Scientist: What surface does this nanobody cover on its target, a cupin domain-containing protein from Sphaerobacter thermophilus?

Colleague: A patch of strands and loops that includes both ends of the target chain. The structures are computed, so every effect on binding is a prediction and not a measurement.

Scientist: The target sequence is MTEFLLTPSGERRLQVIESHIEPGGGSGDGLYSLPADAEFVHVIAGRLDIEVEGNHYHLTAGDSLTFPARSPHCWRNPSADEVTHVIWVLAPSPW

The starting nanobody, numbered sequentially along its chain, is DVQLQASGGGSVQAGGSLRLSCVASQNISNIQMMGWYRQVPGSQRERVALIIFTSGFYAGSVEGRFTISRDNAKNSIYLQMNNLKPEDSAVYYCRAASGSIYWGQGTQVTVSS

Here is the predicted structure of the unmutated complex.
Amino acid sequence: MTEFLLTPSGERRLQVIESHIEPGGGSGDGLYSLPADAEFVHVIAGRLDIEVEGNHYHLTAGDSLTFPARSPHCWRNPSADEVTHVIWVLAPSPW
Amino acid sequence: DVQLQASGGGSVQAGGSLRLSCVASQNISNIQMMGWYRQVPGSQRERVALIIFTSGFYAGSVEGRFTISRDNAKNSIYLQMNNLKPEDSAVYYCRAASGSIYWGQGTQVTVSS
């Protein structure tokens, strides 16, 4: 998995992250949460499976999902052979 | 609550190296965002290095010299600091972001010319 921080150092109102997720890559086996109000994901290319508070979402290119960042969540690229390309936004920035 | 303990600070000459360690009181496998900050007296804490999952990100002033890493089996993150400069002298703090924000106590790094 390769990630880029797209917002300047010191910007606290939001953090934008670009991620390239290898086939079968993901957030790991457990659920996690972040100390922010909103989390948004937009799929630029590929597929992303995401679970938020027990609800399962199967996103493809052009799809978006917005949810509370503090809600337990996890995600995975379900493809065996394609990289998933996504943008994440966290508001406010958790760092 | 997550308790964080930073260690590994000390005094070194310019050009030297130090490795900081931060041990968490609980399993960090589900803490996806951790990092190192530093503070010089009279200034705000500044972000030095951040680890998101397995990816490291660095302040421009330390890029290429510092490396952040994590070892989930030891509930620890590390900061390898190479080619240290006097301007790297500060108190270094580790931080975890998981539902809430947690700070460790600082460890002093002093780099003499």

In CDR2, binder S55 only grazes target M1 and E3. Is S55F predicted to weaken or strengthen the association?

Colleague: Weaken it. The variant has no reliable modelled placement, perhaps because this edge position cannot accommodate a bulky ring.

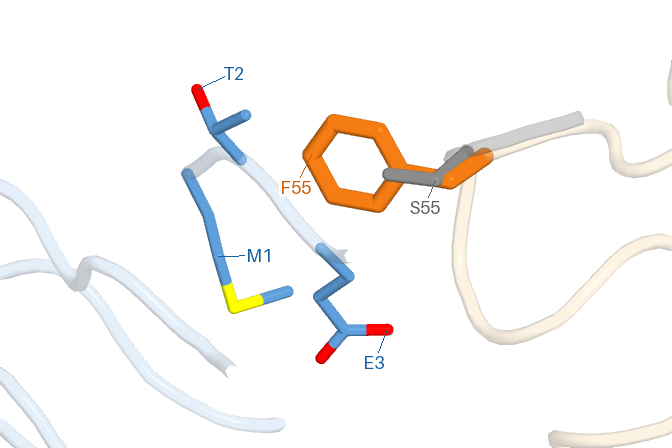
S55F near target M1, T2 and E3, with the old side chain gray, the new one orange and target residues blue. Dashes in these pictures mark polar contacts in a single prediction; only those that persist from model to model count as bonds in the text.

Scientist: Binder L50 rests against target W95. Would L50K bind any differently?

Colleague: Yes, far more weakly by prediction, and its position on the target becomes uncertain. Burying a charge beside the tryptophan is probably costly.

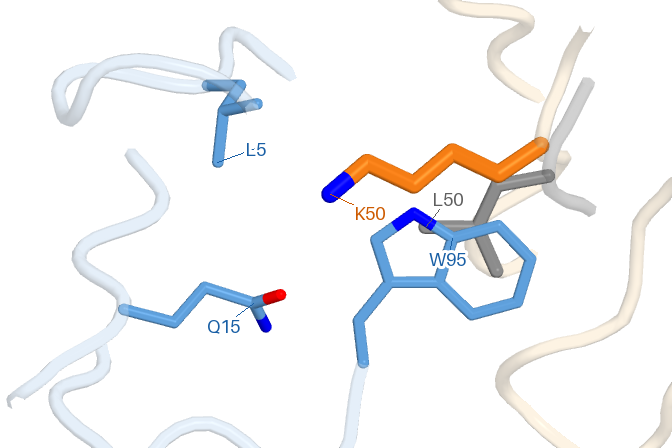
L50K with target L5, Q15 and W95.

Scientist: Back at binder S55, by target M1 and E3, does S55P retain less affinity?

Colleague: Yes, it is predicted to retain less. Proline only brushes target M1, and binder N30 leaves target G30. The loop may need serine's flexibility or its small polar group.

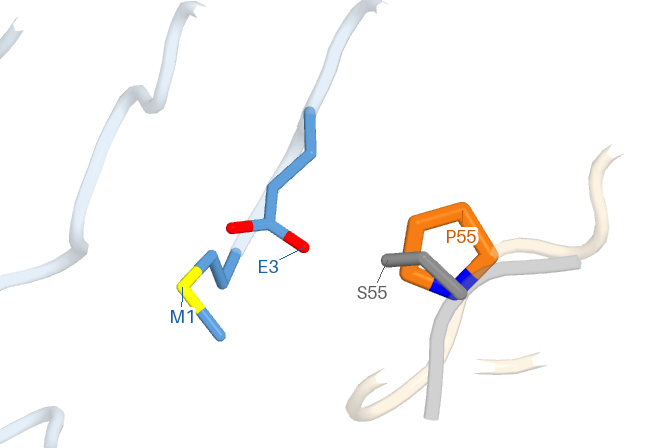
S55P with target M1 and E3.

Scientist: Binder I52 also touches target W95. Is I52Y tighter, looser or the same?

Colleague: Tighter in the prediction, so it becomes the working design. Tyrosine reaches target E3 and I17, and binder S55 settles against E3. The larger ring likely fills space that isoleucine leaves empty.

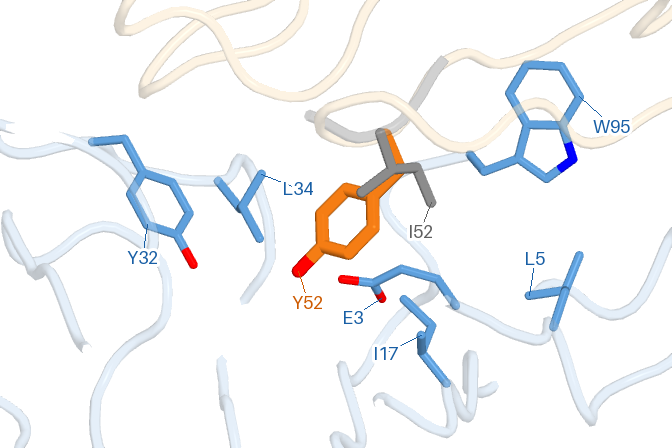
I52Y with target E3, L5, I17, Y32, L34 and W95.

Scientist: Binder N30 meets target G30, and binder F53 lies against target M1, S27, Y32 and W75. How do N30F and F53M together affect the bound state?

Colleague: The modelled bound state is destabilised. Both new residues keep the old partners, and binder S55 gains a hydrogen bond to target E3. The contacts don't explain the loss, and neither mutation can be singled out.

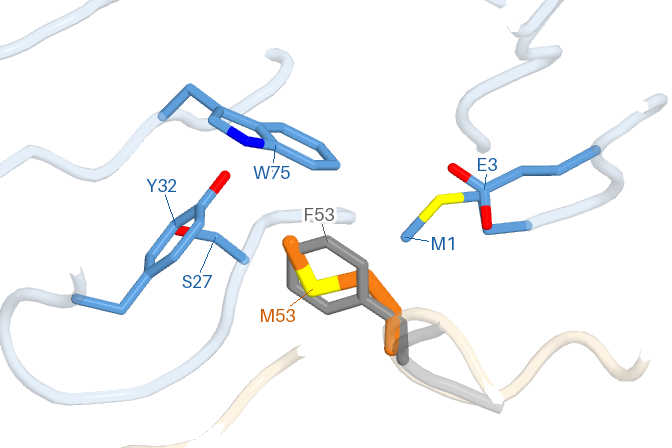
F53M with target M1, E3, S27, Y32 and W75.

Scientist: Does F53L alone, in that same pocket, weaken or strengthen the association?

Colleague: It is predicted to weaken it. Leucine keeps target M1, S27 and W75 but loses Y32. Binder Y52 and S55 gain hydrogen bonds to target Y32 and E3 respectively, which apparently don't make up for the missing ring here.

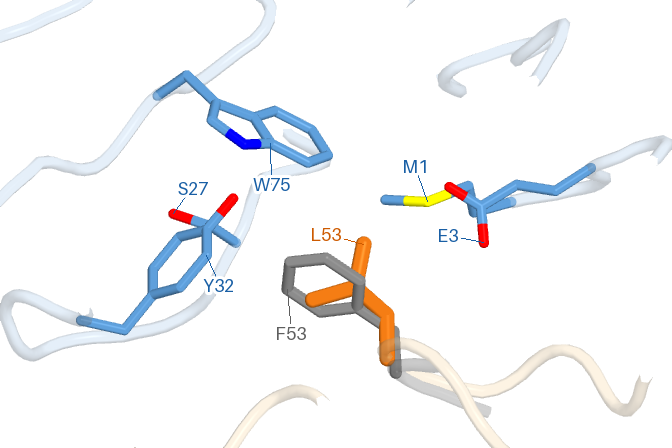
F53L with target M1, E3, S27, Y32 and W75.

Scientist: In CDR3, binder S98 skims target S33, L34 and P35. Would S98A bind any differently?

Colleague: Yes, the expected binding is weaker. Alanine just brushes target S33. Hydrogen bonds appear from binder R47, S55 and G99 to target S9, E3 and S33 respectively, so the contacts offer no clear explanation.

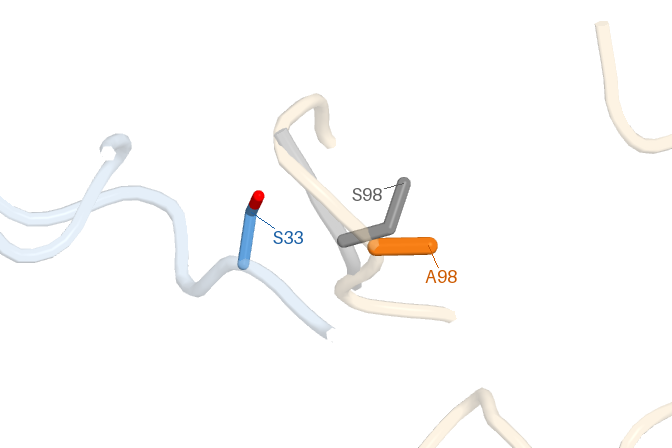
S98A with target S33.

Scientist: Binder R95 hydrogen-bonds to the backbone of target P94. Does R95M retain less affinity?

Colleague: No, its predicted affinity is about the same, and the working design keeps arginine. Methionine makes no lasting contact, and binder Y37 leaves target W95. Gains elsewhere may compensate: binder N30 hydrogen-bonds to target G30, while binder Y52 and the S98 backbone engage target L34.

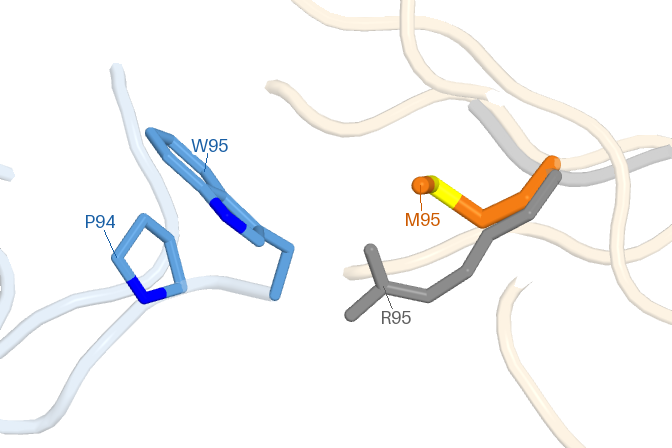
R95M with target P94 and W95.

Scientist: Binder T54 grazes target M1, and binder S98 skims the target's S33 to P35 stretch. What is the verdict on T54H with S98L?

Colleague: Looser, as modelled. Histidine finds no stable partner, leucine only brushes target S33 and P35, and binder N30 loses target G30. The added bulk seems to buy no packing, though either mutation could be responsible.

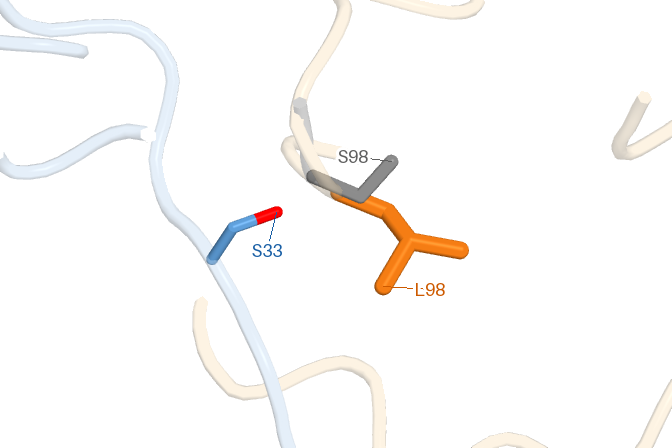
S98L with target S33.

Scientist: Binder F57 covers target E3, F4 and L5. What does F57T do to the bound state?

Colleague: It is greatly destabilised in the prediction. Threonine touches only target L5. A short, branched side chain may be a poor substitute for a flat ring along this strand.

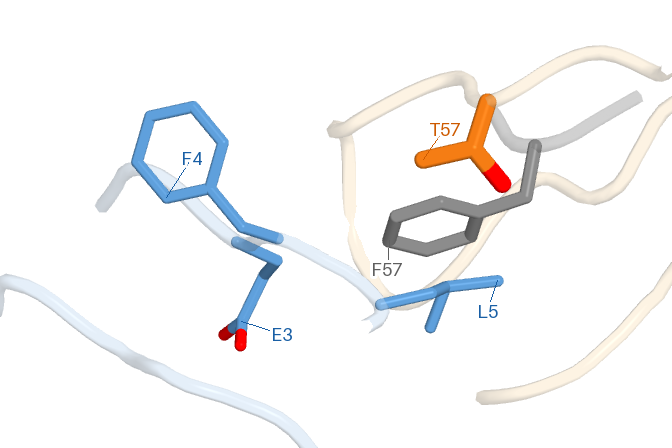
F57T with target E3, F4 and L5.

Scientist: Binder L50 touches target W95, and binder A97 touches target P35. Do L50I and A97L together weaken or strengthen the association?

Colleague: They weaken it sharply, by prediction. Both old contacts survive and L97 adds target P94, but binder N30, Q32 and M33 lose their contacts with target G30, S27 and P94 respectively. One or both mutations may push CDR1 out of place.

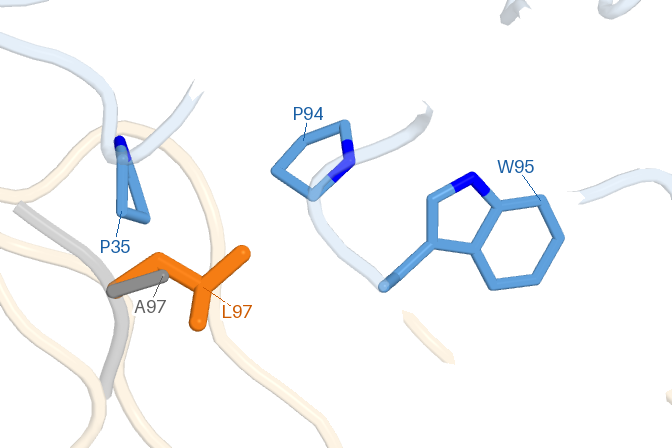
A97L with target P35, P94 and W95.

Scientist: Binder F53 fills the pocket by target Y32 and W75, and binder R95 bonds to target P94. Would F53R with R95Y bind any differently?

Colleague: Yes, far more weakly in the model, with no dependable docked arrangement. A charge in that largely hydrophobic pocket is a plausible cause, but the tyrosine could contribute too.

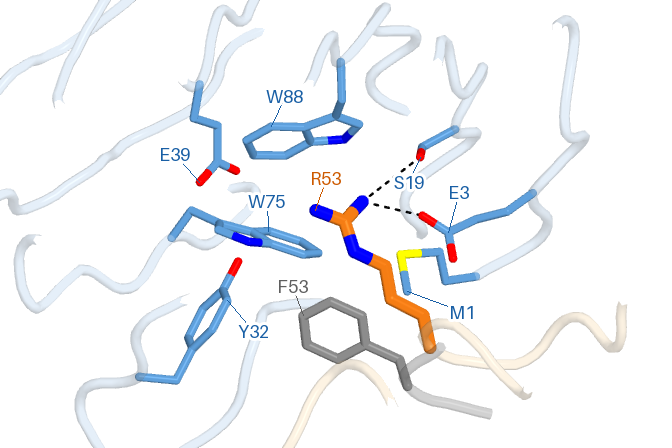
F53R with target M1, E3, S19, Y32, E39, W75 and W88.

Scientist: Next, F53L in that pocket comes with G99A, where binder G99 skims target S33, P35 and R70. Does this variant retain less affinity?

Colleague: No, it is predicted to hold more, and both mutations enter the working design. Leucine touches target M1, S27 and W75, while binder Y52 hydrogen-bonds to target Y32 and meets L34. Alanine lightly touches glycine's partners plus target L34. Since F53L alone does worse, G99A makes the difference in this pairing, possibly by stiffening CDR3.

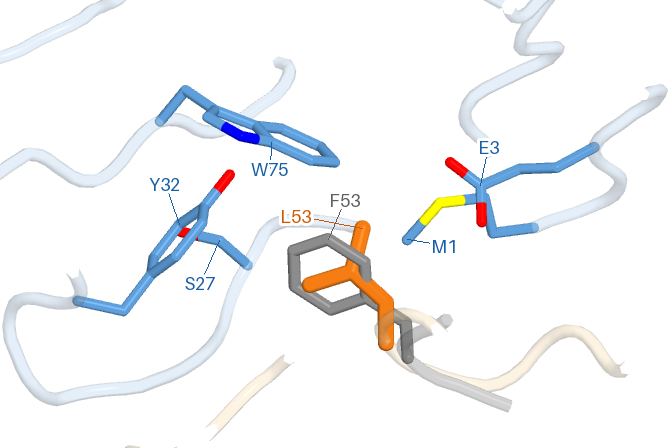
F53L with target M1, E3, S27, Y32 and W75.

Scientist: Binder S55 now hydrogen-bonds to target E3. Is S55K tighter, looser or the same?

Colleague: Predicted to be looser. Lysine lies against target E3 without that bond, and binder F57 loses its own contact with E3. Despite the opposite charges, a small polar residue seems to fit better.

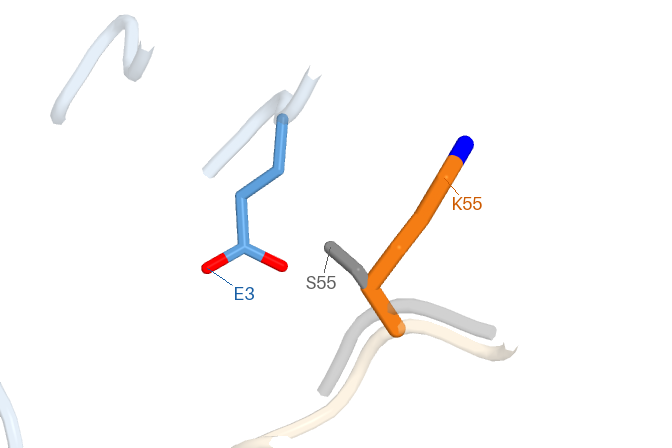
S55K with target E3.

Scientist: Binder F57 lies along target E3, F4 and L5. How would you characterise the effect of F57H on the bound state?

Colleague: The computed bound state is stabilised, and H57 joins the working design. Histidine touches only target L5, while binder A99 now rests against target R70. Threonine also keeps just L5, so that contact can't explain the gain. Perhaps a flat ring matters, and a more polar one suits the nearby glutamate.

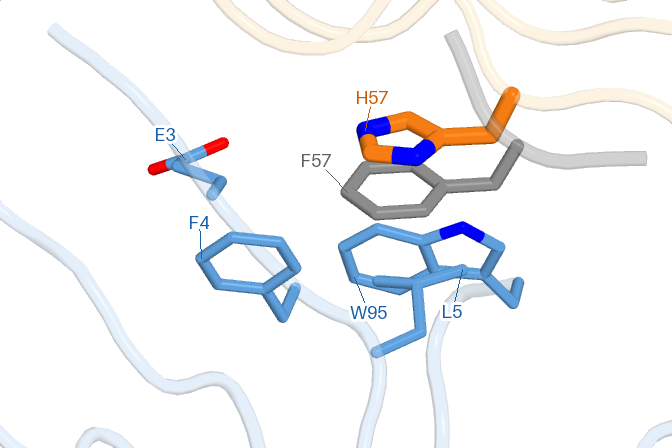
F57H with target E3, F4, L5 and W95.

Scientist: Binder Y52 now contacts target E3, Y32, L34 and W95, with a hydrogen bond to Y32. Does Y52I weaken or strengthen the association?

Colleague: It weakens it greatly, by prediction. Isoleucine only grazes target E3, L5 and I17, and binder A99 loses target R70. Binder H57 and R95 pick up target E3 and W95 respectively, but that apparently cannot replace tyrosine's reach and hydroxyl.

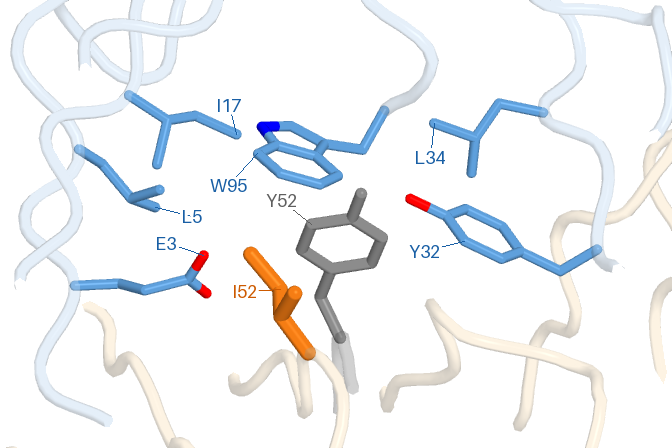
Y52I with target E3, L5, I17, Y32, L34 and W95.

Scientist: Binder H57 touches target L5, and binder A99 sits against target R70, bonding to it through the backbone. Would H57R with A99D bind any differently?

Colleague: Yes, the expected binding is far weaker, and no trustworthy placement emerges. Charges near target E3 and R70 look complementary, but shedding their water may cost too much. The two mutations' effects can't be separated.

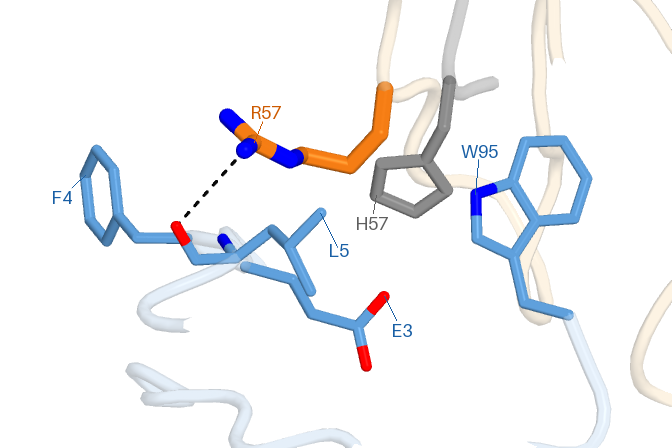
H57R with target E3, F4, L5 and W95.

Scientist: Binder L53 now nestles against target M1, S27, Y32 and W75. Does L53G retain less affinity?

Colleague: Yes, far less as predicted. Glycine holds no lasting contact. Binder R95 gains target W95, but binder Y52 loses target L34 and its bond to Y32, and binder A99 loses its bond to target R70. Emptying the pocket probably loosens the wider interface.

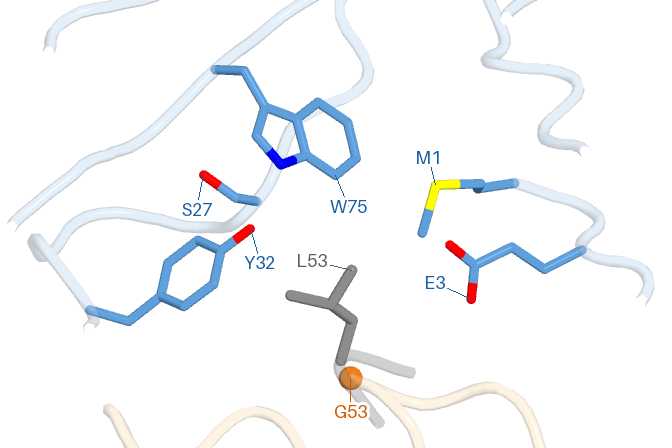
L53G with target M1, E3, S27, Y32 and W75.

Scientist: Which design is best overall?

Colleague: The one carrying I52Y, F53L, F57H and G99A. It is predicted to bind far better than the start, with a confidently modelled interface.

Its sequence is DVQLQASGGGSVQAGGSLRLSCVASQNISNIQMMGWYRQVPGSQRERVALIYLTSGHYAGSVEGRFTISRDNAKNSIYLQMNNLKPEDSAVYYCRAASASIYWGQGTQVTVSS

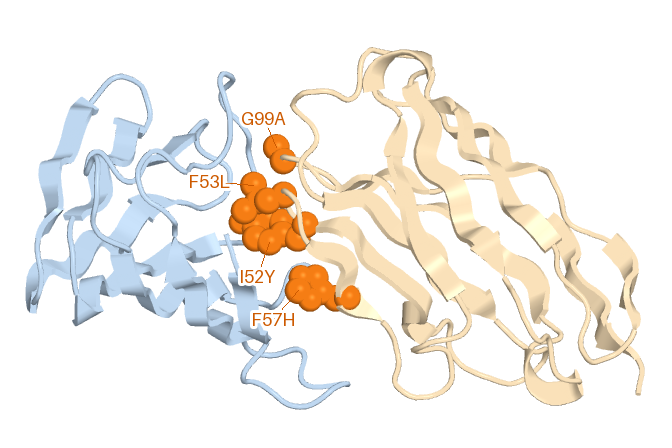
The final complex, with the target pale blue, the binder pale orange and side chains that differ from the start as orange spheres.

Scientist: So what does this target want from a binder?

Colleague: The predictions favor a CDR2 that covers its aromatic residues. That means tyrosine at binder position 52, spanning target E3, Y32, L34 and W95 and hydrogen-bonding to Y32, with leucine at 50 against target W95. Position 53 needs hydrophobic bulk by target W75, with leucine favored only alongside alanine at 99, which meets target R70. Position 57 prefers a flat ring over target L5, histidine most of all.

They also favor keeping serine at binder positions 55 and 98 and preserving the CDR1 contacts, while the hydrogen bond from binder R95 appears dispensable. Avoid a charge at 50, an empty pocket at 53, threonine at 57, and bulk or proline at 55. The variants that add charges at 53, or at 57 and 99, also fare poorly, though only paired mutations speak to that.